# Side-chain substitutions in a minibinder against a DUF3830 family protein

The target was a DUF3830 family protein, possibly represented here by a single domain. Its binding site combined two helical segments and several strands with the loops around them, offering a mixture of nonpolar side chains, exposed backbone and positive charges. All structures and binding outcomes below came from computation, and none was measured in an experiment.

Target sequence: MRRLVFELEGTTAIAEMHEDIVPGTCDAVWDILPVEGMSIHANWASREIMLHLQGDKILRLPPEGPSSHGVVAPGDVVYFWRAPQMSRGKQLAYSSEFERELSEFAIFYGEPSGLGLATSDPAREADPTLQVTPLFATFIDLPADFVNKGEEIRHKGLKRLVVKRYEE

Starting binder, a helical design of 86 residues: ETEEEFAKRLIEQLIEQGDVTPEQALFHVFQQVAEEFGLGAPLSELFNSPGFNPNDEENDKLVVEFLEKAYEQVKELVKELFAENQ

The predicted pose of the binder on its target:
Amino acid sequence: MRRLVFELEGTTAIAEMHEDIVPGTCDAVWDILPVEGMSIHANWASREIMLHLQGDKILRLPPEGPSSHGVVAPGDVVYFWRAPQMSRGKQLAYSSEFERELSEFAIFYGEPSGLGLATSDPAREADPTLQVTPLFATFIDLPADFVNKGEEIRHKGLKRLVVKRYEE
Amino acid sequence: ETEEEFAKRLIEQLIEQGDVTPEQALFHVFQQVAEEFGLGAPLSELFNSPGFNPNDEENDKLVVEFLEKAYEQVKELVKELFAENQ
Repeated sequence: MRRLVFELEGTTAIAEMHEDIVPGTCDAVWDILPVEGMSIHANWASREIMLHLQGDKILRLPPEGPSSHGVVAPGDVVYFWRAPQMSRGKQLAYSSEFERELSEFAIFYGEPSGLGLATSDPAREADPTLQVTPLFATFIDLPADFVNKGEEIRHKGLKRLVVKRYEE
Repeated sequence: ETEEEFAKRLIEQLIEQGDVTPEQALFHVFQQVAEEFGLGAPLSELFNSPGFNPNDEENDKLVVEFLEKAYEQVKELVKELFAENQ
């Protein structure tokens, strides 16, 4: 299986792609790498960091495999796409950069909790025209330094994340 | 330290860090203001309540009531400070 390198400001973690479950998603992700930018932390108690895909790197993939919603674990990596926000309250809860469609890698460095991407609207979860959330990779090992830096993004400042192909 | 002073300090730190967009700064700083000044705790309790429906109009109004003023203040500060550093 193909592997990804996640570099978070001096720490690295290796993920293995779930090519047997979501081969089309894995191919599309592989084709846009490398991607990089400042990572942000999910709102309200989730242990999740995100890298928004921008410009030519935006992915709008058809649904593939089972939805990751409600079944992610520490070390899981999700491709998340959603249609624009529908209400002012949701816009505020997600800090309004969701005025347009959202395309991102979501990396769970710990237990998901609270109002993660998938718990707020069962109708959106069930409708692929509104939301697509394939779990496409899992870290082989989740280094403690990577976890610590993920937590620092929540409280101290953004950190640069690079996602690239693992090249033997 | 007031909400405004706290927000301004964090925004200036992100600008100095470099490679942070206004949208990323708004996302991060607003969350920090909400947590530091207790705005996030009522939302966490609401969102974890049995029977919470995020599409319910009354729940949406509660979120707006708790967050909108602080959000718009942070958004305005981000806009001003990023423009000053163009």

Helix 2 of the binder lay across target Ile40, Asn43 and Leu158, while helix 4 ran along target Ser87 to Ser95. A script chose the substitutions, all of them in the binder. Each mutant was made from, and compared with, the incumbent, meaning the best design up to that point.

## Helix 2 and the loop before it

The first mutant was Asp19→Met + His28→Asn + Lys75→His. Asp19, in the loop, had rested against target Met38 and formed a salt bridge with target Arg160. His28, in helix 2, had touched target Leu158, and Lys75, in helix 4, had no lasting contact. The combination was predicted to impair binding severely, and no reliable complex could be modelled. Methionine cannot form the salt bridge, which may have mattered, but the three effects could not be separated.

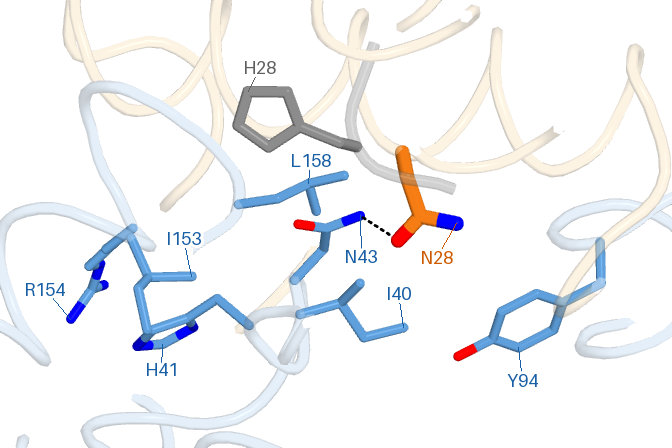
His28→Asn near target Ile40, Arg154 and Leu158, with the old side chain in gray, the new one in orange and target residues in blue. Dashes in these pictures mark polar contacts in a single prediction; only those that persist from model to model count as bonds in the text.

Leu26→Ser changed a helix 2 residue that had no consistent partner on the target. This mutant was predicted to bind worse. Ser26 also lacked a partner, but binder Val20, Gln24 and Phe27 lost packing against target Met38, Ile40 and Asn43, respectively, while two hydrogen bonds appeared further along the helix. The effect was probably indirect, since a small polar side chain gives a helix less support than leucine does.

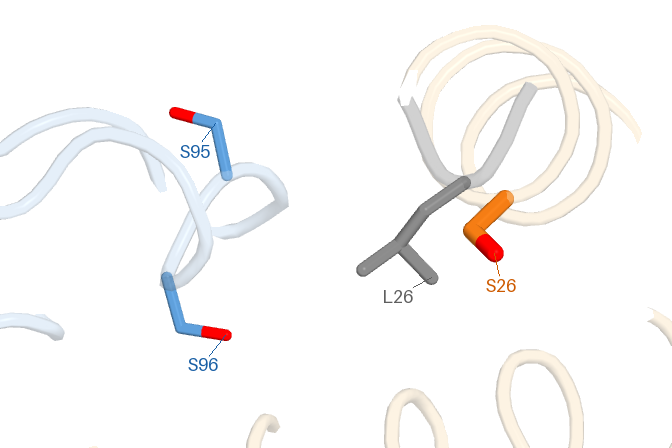
Leu26→Ser beside target Ser95 and Ser96.

Gln24→Phe, also in helix 2, replaced a residue that hydrogen-bonded to the backbone of target Met38 and lay against target Ile40. A large drop in binding was predicted, and the model gave no dependable placement for the binder. A phenyl ring cannot replace the amide's hydrogen bond and may have been too bulky so close to the target strand.

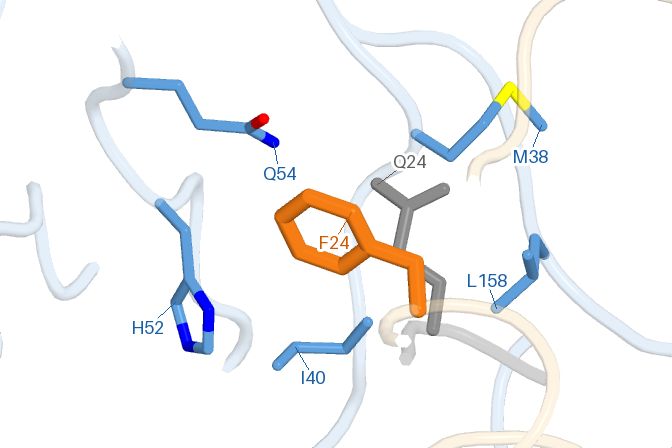
Gln24→Phe near target Met38, Ile40 and Leu158.

## Helix 4 at target Ser87 and Gly89

Asp60→Tyr altered a helix 4 residue that made hydrogen bonds to target Ser87 and the backbone of target Gly89. The substitution was predicted to diminish binding. Tyr60 only grazed those two residues, and helix 2 and its neighbors exchanged several contacts. A short carboxylate probably suited this spot because it held its acceptor atoms close to the helix, whereas the tyrosine hydroxyl sits at the far end of a rigid ring.

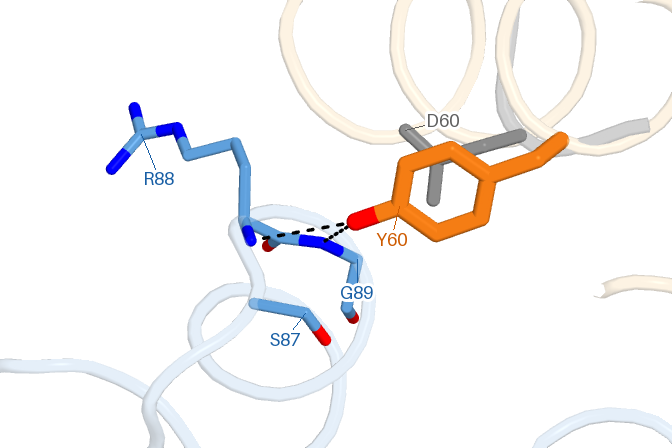
Asp60→Tyr at target Ser87, Arg88 and Gly89, with the old binder laid onto the new pose.

## Along helix 2 toward target Asn43 and Trp44

Leu26→Val returned to the helix 2 position without a regular target contact. Predicted binding was essentially unchanged. Val26 likewise stayed off the target, although binder Glu23 gained a salt bridge with target Arg100. Taken with the serine result, this suggested that position 26 needed some nonpolar bulk, but not leucine specifically.

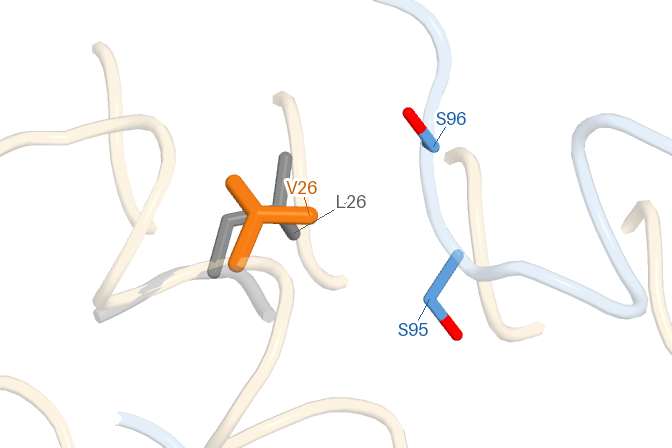
Leu26→Val next to target Ser95 and Ser96.

Phe27→Gln removed a ring that was nestled among target Ile40, Asn43, Met50, Tyr94, Ser95 and Phe98. By the score, the mutant was about level with the incumbent. Gln27 retained only target Ile40 and Ser95, while binder Phe47 picked up target Trp44. The contacts did not explain why losing so much packing cost so little, a reminder that a well-surrounded residue need not be indispensable.

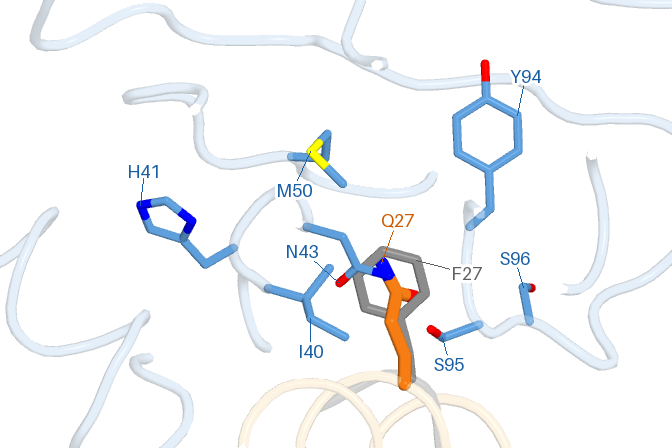
Phe27→Gln among target Ile40, Asn43, Met50, Tyr94 and Ser95.

Gln31→Phe affected a residue that both lay against target Asn43 and hydrogen-bonded to its backbone. No clear change in binding was predicted. Phe31 kept the packing without the hydrogen bond, and binder Val20 and Phe47 lost touch with target Met38 and Leu115, respectively. Unlike position 24, this one accepted a ring in place of an amide, perhaps because it had more room.

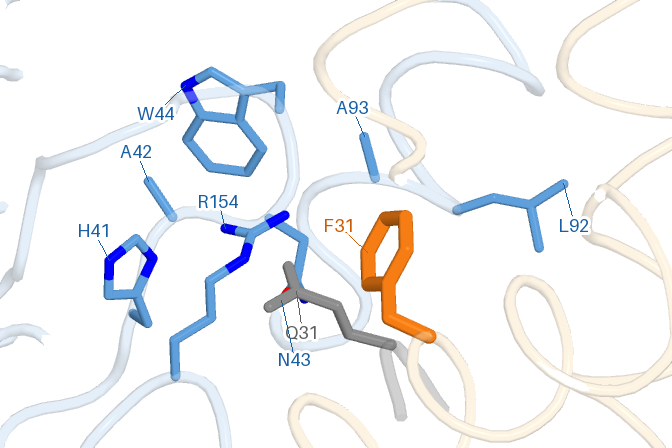
Gln31→Phe near target His41, Asn43 and Trp44.

Glu35→Met + Leu43→Gln + Glu68→Arg spanned helices 2, 3 and 4. Glu35 had paired with target Arg154, Leu43 had brushed target Trp44, and Glu68 had formed a salt bridge with target Arg88 while packing against it and target Leu92. The mutant was predicted to bind far worse and yielded no credible complex. Removing both acids and placing a positive charge opposite target Arg88 offered a plausible explanation, though no substitution was examined alone.

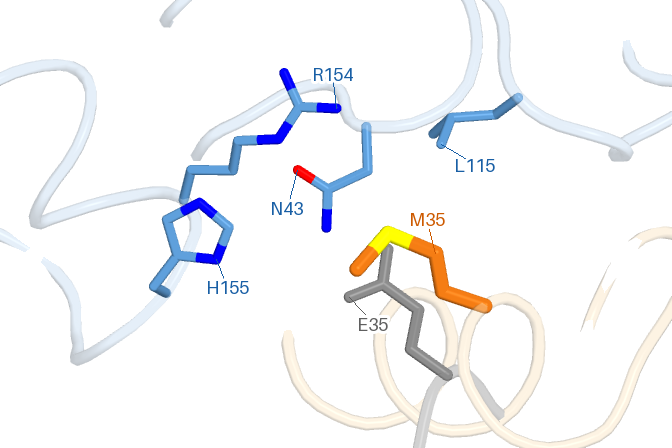
Glu35→Met near target Asn43, Arg154 and His155.

Ala34→Tyr enlarged a helix 2 residue that sat against target Trp44. Its predicted binding matched that of the incumbent fairly closely. Tyr34 made no persistent target contact; binder Gln31 gained a hydrogen bond to the backbone of target His41, and Phe27 lost target Asn43. The ring apparently found space without finding a useful partner.

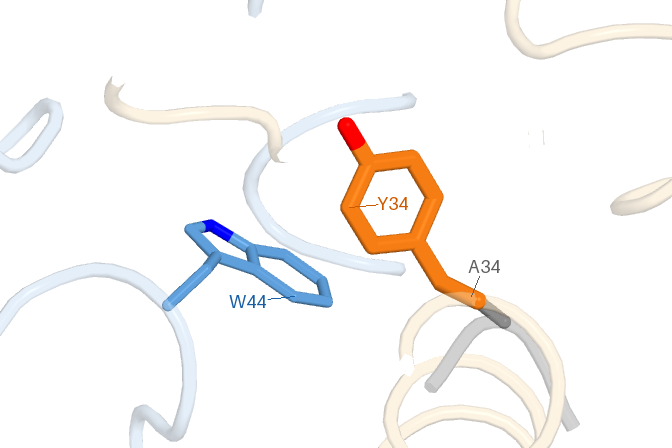
Ala34→Tyr beside target Trp44.

## Helices 3 and 4 and the margins of the site

In Leu43→Asn + Val63→Leu + Lys75→His, the original leucine in helix 3 had lightly touched target Trp44. In helix 4, the valine had covered target Gly89 and the lysine had no stable partner. This mutant was inferior by the score. Binder Asn43 had no regular contact, Leu63 still covered target Gly89, and His75 just reached target Glu97. Elsewhere, binder Asn55 lost its hydrogen bond to target Asp121, and Glu68 its salt bridge with target Arg88. Those losses may have contributed, but could not be traced to one substitution.

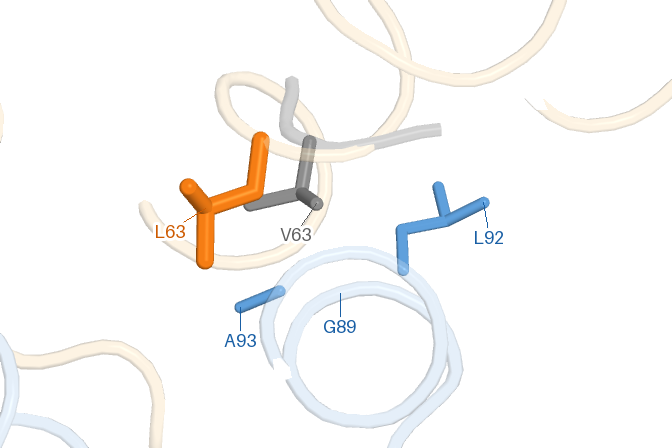
Val63→Leu near target Gly89, Leu92 and Ala93.

His28→Thr shortened the helix 2 side chain that met target Leu158. It was predicted to leave binding much as it was. Thr28 preserved that contact, while binder Glu23 paired with target Arg100 and Phe30 reached target Trp44. A modest nonpolar surface seemed sufficient here, so the imidazole ring itself was probably dispensable.

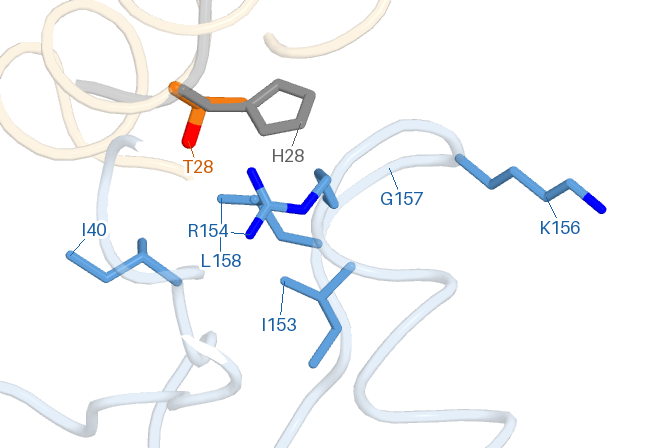
His28→Thr near target Ile40, Arg154 and Leu158.

Gln17→Val + Asp19→Glu + Asp60→Gln changed three polar contacts. Gln17, in helix 1, had hydrogen-bonded to the backbone of target Leu158, Asp19 had engaged target Met38 and Arg160, and Asp60 had bonded to target Ser87 and Gly89. Together they were predicted to diminish binding greatly, leaving the binder without a trustworthy position. Valine has no side-chain hydrogen-bonding group, and the other replacements were longer than aspartate, so all three contacts may have been disturbed. Their individual costs remained unknown.

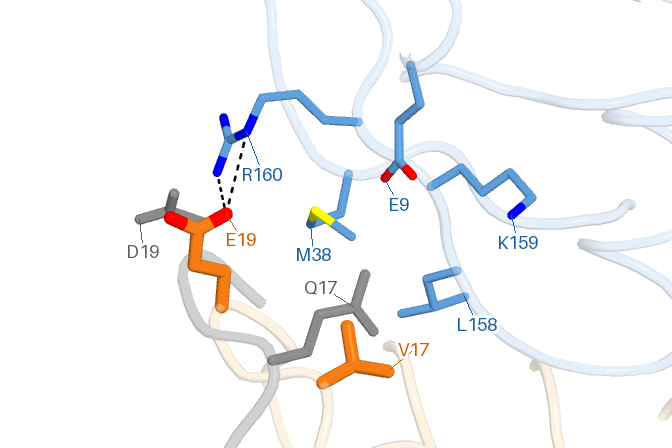
Asp19→Glu and Gln17→Val near target Met38, Leu158 and Arg160.

Glu23→Leu lay early in helix 2, where the glutamate had no sustained target contact in the incumbent. The mutant was far inferior by the score, and its complex could not be modelled with confidence. The incumbent's contacts did not account for this, although the salt bridge to target Arg100 seen in two earlier mutants hinted at a role for the charge.

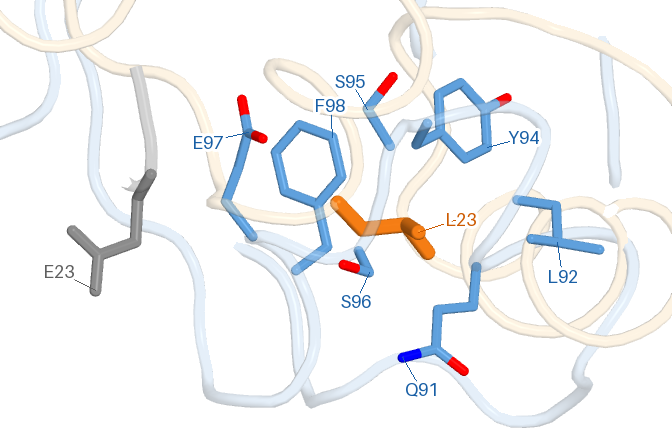
Glu23→Leu near target Ser95, Ser96 and Glu97, with the mutant laid onto the earlier design's pose.

## Around target Trp44, Lys90 and Leu92

Phe30→Tyr + Phe47→Tyr + Glu72→Gln involved helices 2, 3 and 4. Phe30 had skimmed target Leu92 and Ser95, Phe47 had leaned on target Leu115, and Glu72 had formed a salt bridge with target Arg88. The combination was predicted to improve binding and became the incumbent, with all three substitutions carried forward.

Tyr30 packed against target Leu92 and hydrogen-bonded to its backbone, Tyr47 met target Trp44, and Gln72 kept only marginal contact with target Arg88. Nearby, binder Ser44 reached target Ser46, a few earlier packing contacts lapsed, and binder Glu23 came close to the similarly charged target Glu97. Tyrosine offers phenylalanine's ring plus a hydroxyl, which may have suited the exposed backbone at target Leu92, but no single substitution could be credited.

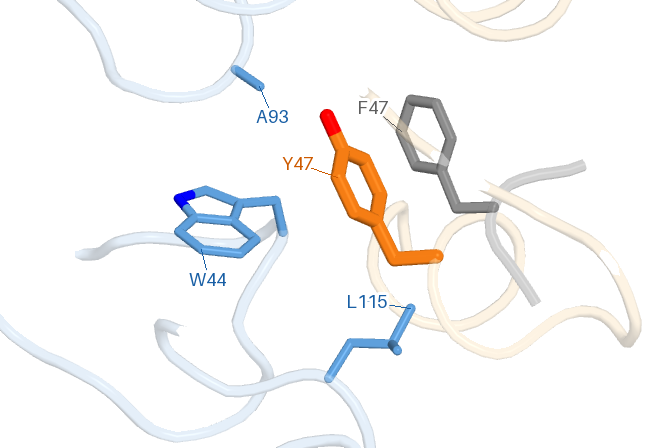
Phe47→Tyr near target Trp44, Ala93 and Leu115.

Asn55→Asp changed a loop residue that, in the new incumbent, hydrogen-bonded to target Lys90 and the backbone of target Arg124. It was predicted to boost binding and was retained. Asp55 formed a salt bridge with target Lys90 in place of those bonds. Binder Leu67 also gained target Ala93, while Asn48 lost target Ser113. The likely benefit was a negative charge added opposite a lysine with almost no change in size.

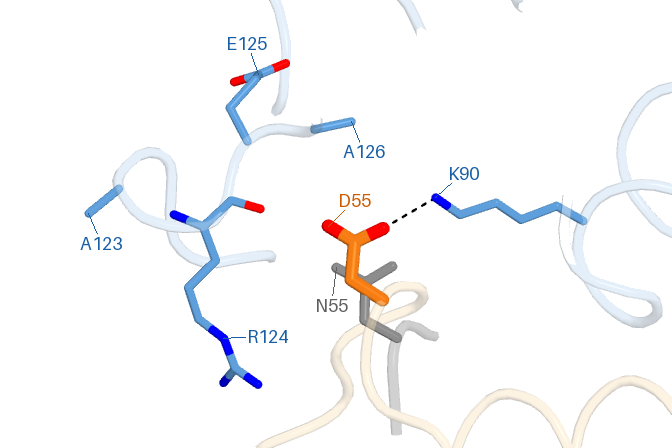
Asn55→Asp near target Lys90 and Arg124.

## The resulting interface

The best design carried Phe30→Tyr + Phe47→Tyr + Asn55→Asp + Glu72→Gln. It was predicted to bind far better than the starting design, and its interface was modelled with confidence.

Final binder: ETEEEFAKRLIEQLIEQGDVTPEQALFHVYQQVAEEFGLGAPLSELYNSPGFNPDDEENDKLVVEFLEKAYQQVKELVKELFAENQ

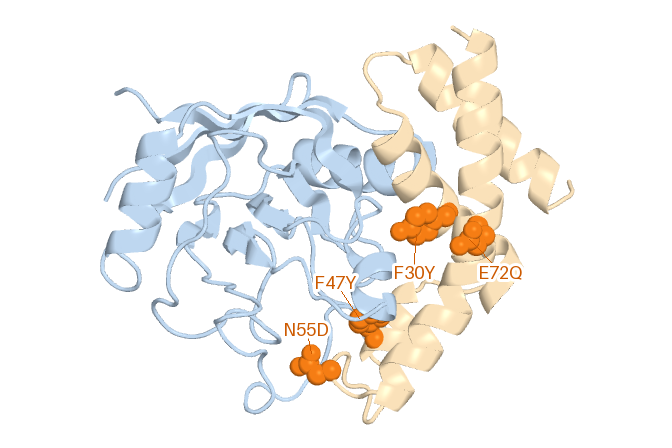
The final complex, with the target in pale blue, the binder in pale orange and the side chains that differ from the start as orange spheres.

The predictions favored a binder that met this target's positive charges with acids. Asp55 opposite target Lys90 had direct support, as did Asp60 at target Ser87 and Gly89. Asp19, Glu35 and Glu68 paired with target Arg160, Arg154 and Arg88, respectively, and Gln17 bonded to the backbone of target Leu158, but these were changed only in combinations. Not every acid was needed, since the best design lacked Glu72.

Packing came from binder Phe27 near target Ile40 and Tyr94, and from Val63, Val64, Leu67 and Tyr71 along the target's Arg88 to Ala93 stretch. Tyrosines at binder positions 30 and 47, facing target Leu92 and Trp44, were favored as part of a group. Positions 27, 28, 31 and 34 each tolerated the one replacement tried alone, without gain.

The predictions favored keeping binder Glu23, Gln24 and a nonpolar residue at position 26. They argued against aromatic rings at 24 or 60, leucine at 23, serine at 26, and changing several polar anchors at once.